The target was a DUF3168 domain-containing protein from Hyphomicrobiales.

Target sequence: MPSIETQIWLALKGRVQALVLSPTLPIAWPNETYIPSPTQNYLRVTHVPNVNRRLFIGSTEPHQRIGLLQVDVFAKKNQDASVAAEIAGQVAAWFPTDLRLTYGTVAVRITKAPDVAQAIADDTHWLVPTSVEYECFA

Starting minibinder sequence: QYYPYSKKQMRYQVIIILRFFIRNNGDDDDYDDDYDDDYEAYRRLQRRFPRRFRELLRYFRRQQ

The two are predicted to dock like this:
């Protein structure tokens, strides 16, 4: 059985893998090489565990384990702004408040509507950060 | 090797992550984040939480 930390990541990863768009967008996973084409929309995933908050006096009782899943939308440039915004909106809708994601012994809950941030362009892509907050009691 | 974020994009990711971290860790006095531009938010976070800011920035610099 993998550690609680691994199970949390795998629960979140499984939900991202299940995202259906037509056509399906490539996903740049953490710590995996991914080289995008300038003509290709894609997602980039970053997992940012944050705090384990102690709730109970007993040393074996569960903690509230809080973190952030970033799902960055990288859209090709020179399109209407709604293209990237719609992709980000669909990502946000895929992680509704109180969604329960299970893996092994953990259940990860999405704690609020994801935040869709303002777009930031670079030379090749238009980035829209989408922030998914979660908690797990384990 | 490809690096996924421009300097501006990296700064914005740092802002997002630090705001989340502050909100959930209880290190925050009455921190007000009603700033209307990214540069002001970035500078405020740098001044208020200098150690955490430097750690994240060091991480992103190594990725470039």
């Amino acid at each position: 059985m993998p550690s609680i930390e691994t199970q949390i990541w795998l629960a979140l990863k499984g939900r991202v893998q299940a995202l259906v768009l037509s056509p399906t967008l490539p996903i740049a996973w953490p710590n995996e090489t991914y080289i995008p084409s300038p003509t290709q929309n894609y997602l980039r995933v970053t997992h940012v565990p944050n705090v384990n908050r102690r709730l109970f006096i007993g040393s074996t009782e569960p903690h509230q384990r809080i973190g952030l899943l970033q799902v960055d939308v990288f859209a090709k440039k020179n399109q209407d702004a709604s293209v990237a915004a719609e992709i980000a909106g669909q990502v946000a809708a895929w992680f509704p408040t109180d969604l329960r994601l299970t893996y092994g012994t953990v259940a990860v809950r999405i704690t609020k509507a994801p935040d869709v941030a303002q777009a930031i362009a670079d030379d090749t892509h238009w980035l829209v950060p989408t922030s998914v907050e979660y908690e797990c009691f384990a | 090797q490809y690096y996924p974020y421009s300097k501006k994009q990296m700064r914005y990711q740092v802002i997002i992550i630090l705001r989340f971290f502050i909100r959930n860790n209880g290190d925050d006095d009455d921190y007000d984040d009603d700033y209307d531009d990214d540069y002001e938010a970035y500078r405020r976070l740098q001044r208020r939480f200098p150690r955490r800011f430097r750690e994240l920035l060091r991480y992103f610099r190594r990725q470039q």

All structures and binding effects described here were computed rather than measured, and only experiments could confirm them.

We began with D29E in a binder loop, and predicted affinity held level. Neither aspartate nor the longer glutamate made lasting contact with the target, so the starting design remained the reference, the best so far and the basis for the next step.

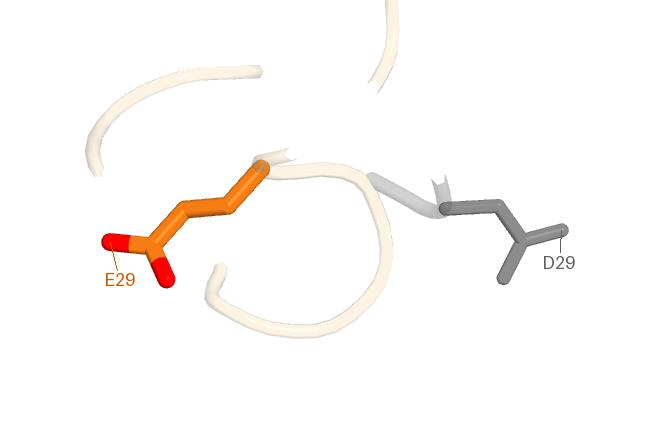
D29E is overlaid with the old side chain in gray and the new in orange; target residues, blue in other close-ups, are too distant to appear. Throughout, dashed lines are the polar contacts of just the one model drawn; the text follows the consensus of the predictions, so the two can differ.

The next step paired Q13K with F21P in the binder's first helix. Predicted affinity fell, and the variant could not be placed reliably on the target. Gln13 had hydrogen-bonded to target Gln70 and Asp72, while Phe21 had rested on target Asn50. Proline may have disrupted the helix, but the two effects could not be separated.

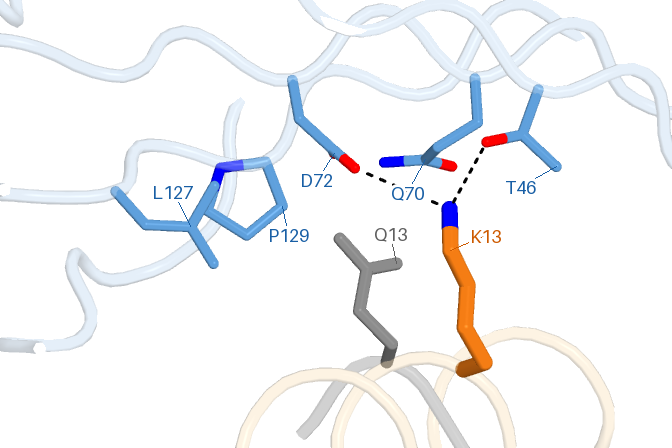
Q13K is shown with target Gln70, Asp72, Leu127 and Pro129.

With F20I, in the same helix, predicted affinity rose sharply. Phe20 had spread across target Asn50, Ile66, Gly67, Leu68 and Glu133, whereas isoleucine kept only Leu68 and Glu133. Although some neighboring packing was lost, binder Ile17 reached target Leu68, Tyr12 hydrogen-bonded to the backbone of target Gln118, and Arg23 formed a salt bridge with target Asp115. The smaller side chain probably let the helix settle better. This became the reference.

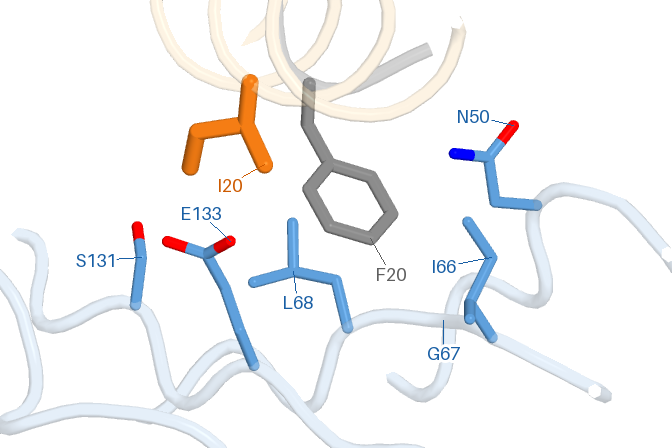
F20I is shown with target Asn50, Ile66, Leu68 and Glu133.

R52K, in the binder's third helix, left predicted affinity essentially unchanged. Arginine had hydrogen-bonded to target Asn50, and lysine bonded to that residue's backbone, apparently an even exchange. The reference stood.

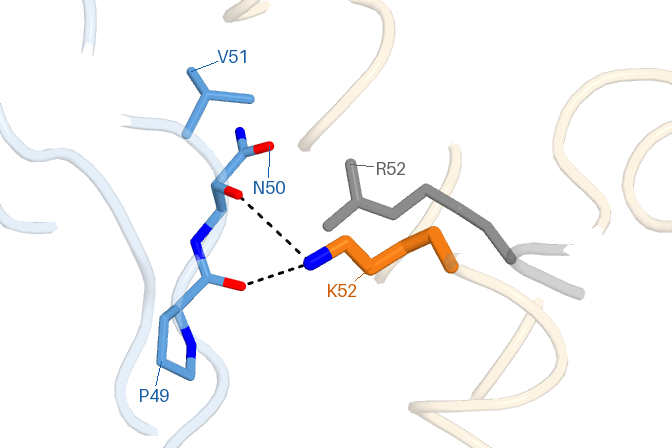
R52K appears beside target Pro49, Asn50 and Val51.

Then came Y12R in the first helix and Y59R in the third, and predicted affinity rose. Tyr12 had lain against target Gln118, Ile120 and Pro129, while Arg12 retained only Ile120. Tyr59 had lacked a stable partner, but Arg59 leaned on target Val48 and Pro49, and binder Gln63 gained contacts with target Pro30 and the His47 backbone. Closer engagement of the third helix may have helped, though neither substitution was tested alone. Both entered the reference.

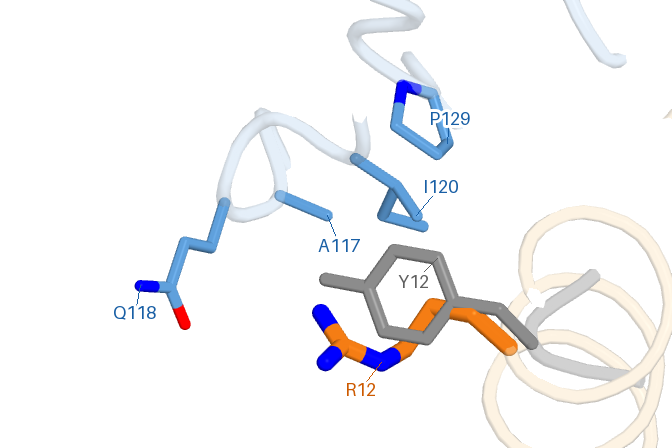
Y12R is shown with target Ala117, Gln118, Ile120 and Pro129.

Y2K, in the binder's opening loop, made no appreciable difference to predicted affinity. Lysine gave up the tyrosine's packing against target Pro36, suggesting that this contact mattered little. The substitution was not kept.

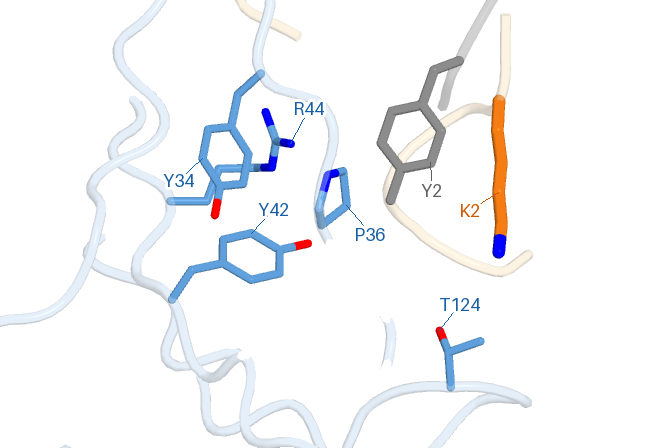
Y2K appears with target Tyr34, Pro36, Tyr42 and Arg44.

When F21W and R59H were made together, predicted affinity fell steeply. Trp21 touched target Val48 and Asn50, as phenylalanine had, but His59 only grazed target Val48 and Pro49. Binder Tyr5 also lost its packing against target Arg44, and Gln64 its hydrogen bond to target Thr46. Tryptophan's bulk, histidine's shorter reach or both could have been responsible, and neither was retained.

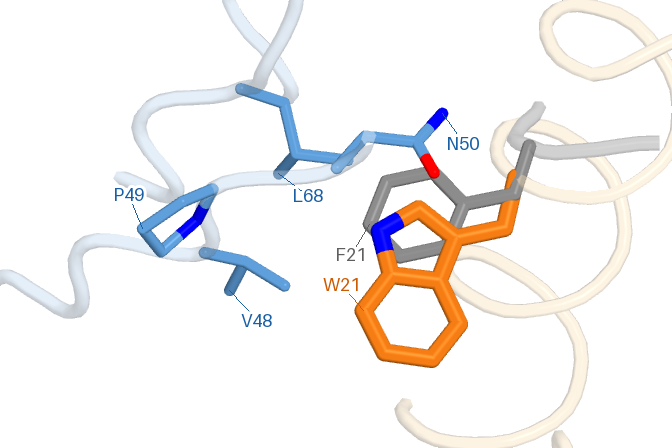
F21W is shown with target Val48, Pro49, Asn50 and Leu68.

The following step, Q9M in the first helix, raised predicted affinity. Gln9 had sat against target Ile120, Asp122 and Leu127, hydrogen-bonding to the Ile120 backbone. Methionine lost that bond but kept the packing and extended it to target Ala121. A flexible, nonpolar side chain seemed to suit this partly hydrophobic patch better than an amide, and Met9 joined the reference.

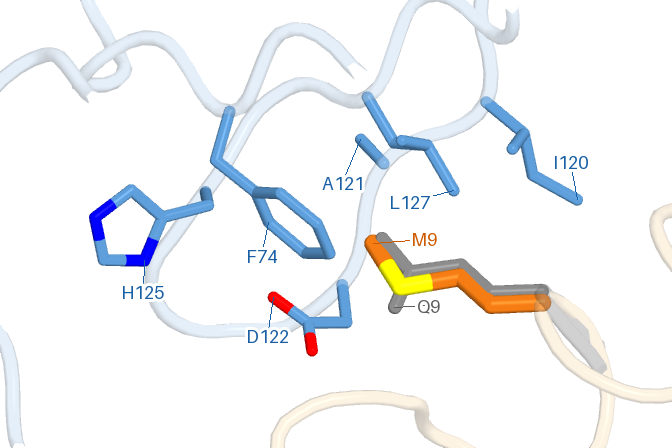
Q9M appears among target Ile120, Ala121, Asp122 and Leu127.

Combining F21L with F60L, in the third helix, lowered predicted affinity. Leu21 preserved the packing against target Val48 and Asn50 and added a backbone hydrogen bond to Asn50. Leu60, however, scarcely reached target Thr46, where Phe60 had rested. Hydrogen bonds from binder Asn25 to target Asn50 and from binder Gln64 to target Thr46 also disappeared. This step alone could not assign the cost, and the pair was dropped.

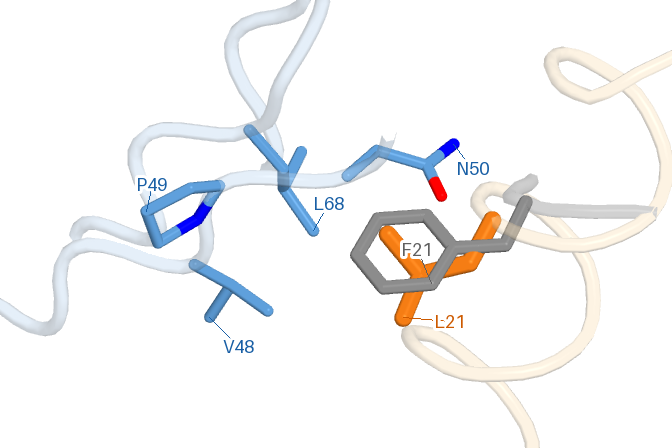
F21L is shown beside target Val48, Pro49, Asn50 and Leu68.

Back in the opening loop, Y5E brought a large fall in predicted affinity. Tyr5 had nestled among target Arg44, Asp72, Phe74 and Leu127, with a hydrogen bond to Asp72. Glutamate made a salt bridge to target Arg44 and a hydrogen bond to target Tyr42, but lost Asp72 and Leu127. The new polar links apparently could not replace a ring that both covered nonpolar surface and bonded to an acid.

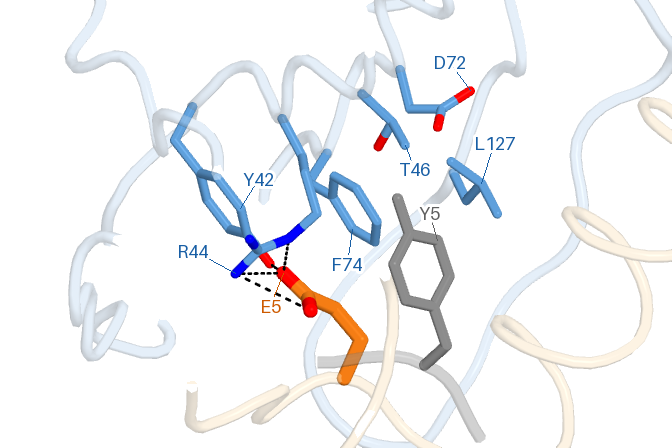
Y5E appears with target Tyr42, Arg44, Asp72, Phe74 and Leu127.

Next, K8V in the first helix accompanied Q63L in the third, and predicted affinity fell markedly. Lys8 had touched target Ile120 and hydrogen-bonded to the Ala121 backbone. Gln63 had lain against target Pro30 and Thr46 and bonded to the backbones of Asn31 and His47. Neither new side chain could form hydrogen bonds, but with no dependable model of the complex, the cause stayed uncertain.

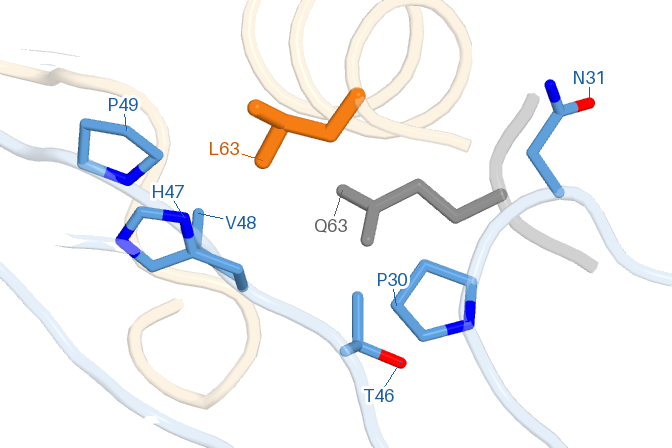
Q63L is laid onto the earlier design's pose, with target Pro30, Asn31, Thr46 and His47.

After R23Y, late in the first helix, predicted affinity was far lower. Arg23 had formed a salt bridge with target Glu133, despite lying near the target's positively charged Lys112. Tyrosine found no lasting partner, and the binder shifted, separating its Met9 from target Ile120 and breaking its Gln63 hydrogen bonds. The salt bridge may therefore have helped position the whole binder.

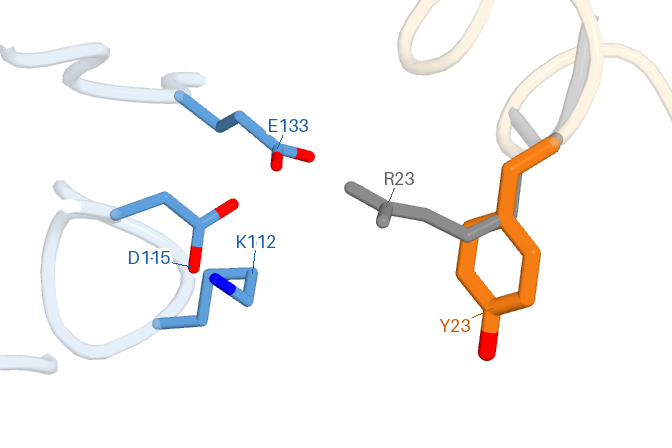
R23Y is shown with target Lys112, Asp115 and Glu133.

M9Q was then joined by Y39D in the second helix, and predicted affinity fell. Gln9 recovered its hydrogen bond to the target's Ile120 backbone but lost the Ala121 packing, while binder position 39 made no persistent contact in either form. This agreed with the earlier preference for methionine, although Asp39 might also have affected the binder's fold.

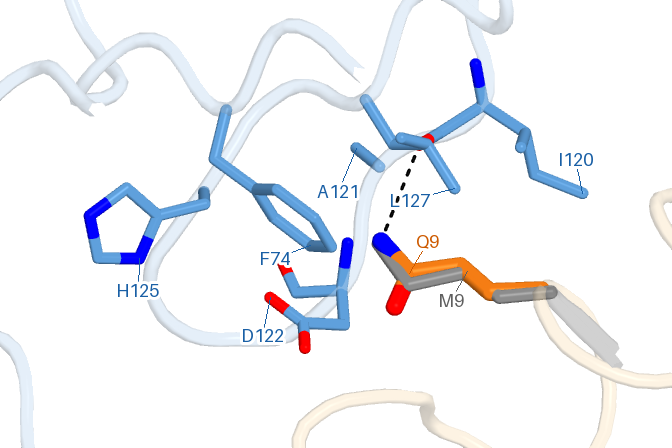
M9Q appears among target Ile120, Ala121, Asp122 and Leu127.

At the binder's C-terminus, Q64M sent predicted affinity sharply down. Gln64 had hydrogen-bonded to target Thr46, whereas methionine did not settle on the target. Neighboring Gln63 also lost contacts with target Pro30, Asn31 and Thr46, suggesting that the glutamine at position 64 had fastened this end in place.

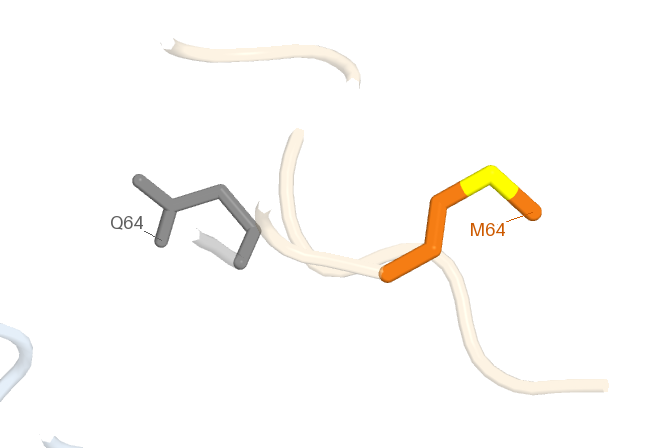
Q64M is shown with the old binder laid onto the new pose and no target residue near enough to draw.

With Q13V in the first helix, predicted affinity stayed about the same. Glutamine's hydrogen bonds to target Gln70 and Asp72 gave way to glancing contacts with those residues and with target Leu127 and Pro129. The contacts did not readily explain this tolerance, though such bonds may barely repay the cost of displacing water. The reference kept Gln13.

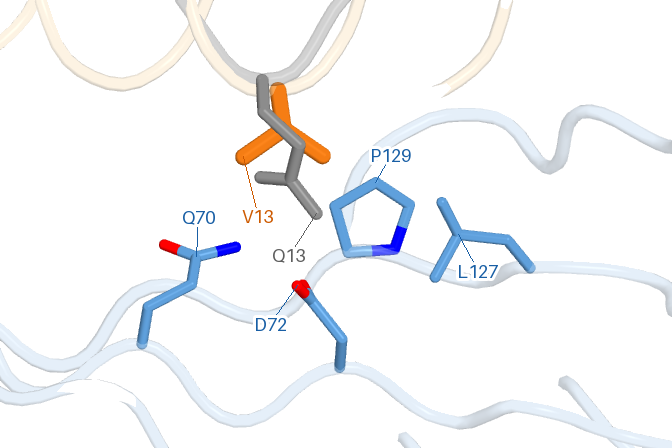
Q13V appears with target Gln70, Asp72, Leu127 and Pro129.

F60L was also made by itself, and predicted affinity fell. Where phenylalanine had pressed against target Thr46, leucine only brushed Thr46 and Val48, and binder Gln64 again lost its hydrogen bond. The larger ring probably supported this end of the interface, and its removal could have accounted for the earlier fall alongside F21L.

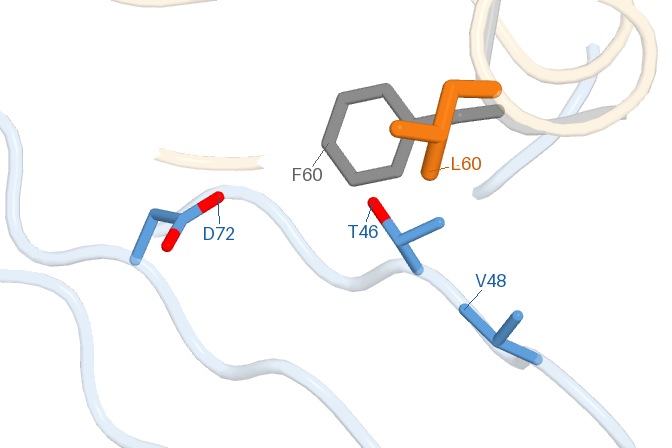
F60L is shown with target Thr46, Val48 and Asp72.

The best design overall thus carried F20I, Y12R, Y59R and Q9M. Its interface was modelled with confidence, and its predicted affinity was far above that of the start.

Final sequence: QYYPYSKKMMRRQVIIILRIFIRNNGDDDDYDDDYDDDYEAYRRLQRRFPRRFRELLRRFRRQQ

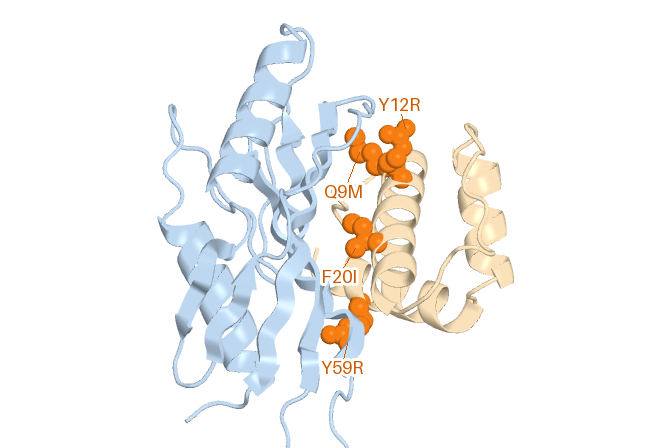
The final complex is shown with the target in pale blue, the binder in pale orange and the substituted side chains as orange spheres.

So what did this target want from a binder? Along the binder's first helix, the predictions favored well-fitted nonpolar side chains: methionine at position 9 against target Ile120, Ala121 and Leu127, and isoleucine rather than phenylalanine at 20 against target Leu68. Binder Ile16, Ile17 and Phe21 completed that face, although none was varied alone. On either side, the predictions favored tyrosine at 5, beside target Asp72 and Phe74, and arginine at 23, paired with target Glu133.

Around target Thr46, they favored the binder's aromatic Phe60 and hydrogen-bonding Gln64. Support for binder Lys8 and Gln63 came only from a paired substitution, as did that for Arg12 and Arg59, and Arg59 held no steady contact in the final model.

The changes to avoid, by these predictions, were an acid at binder position 5, a smaller side chain at 60, and loss of the salt bridge at 23 or the hydrogen bond at 64. Positions 2, 13, 29 and 52 tolerated the single substitutions tried, so a modelled contact did not by itself make a residue essential.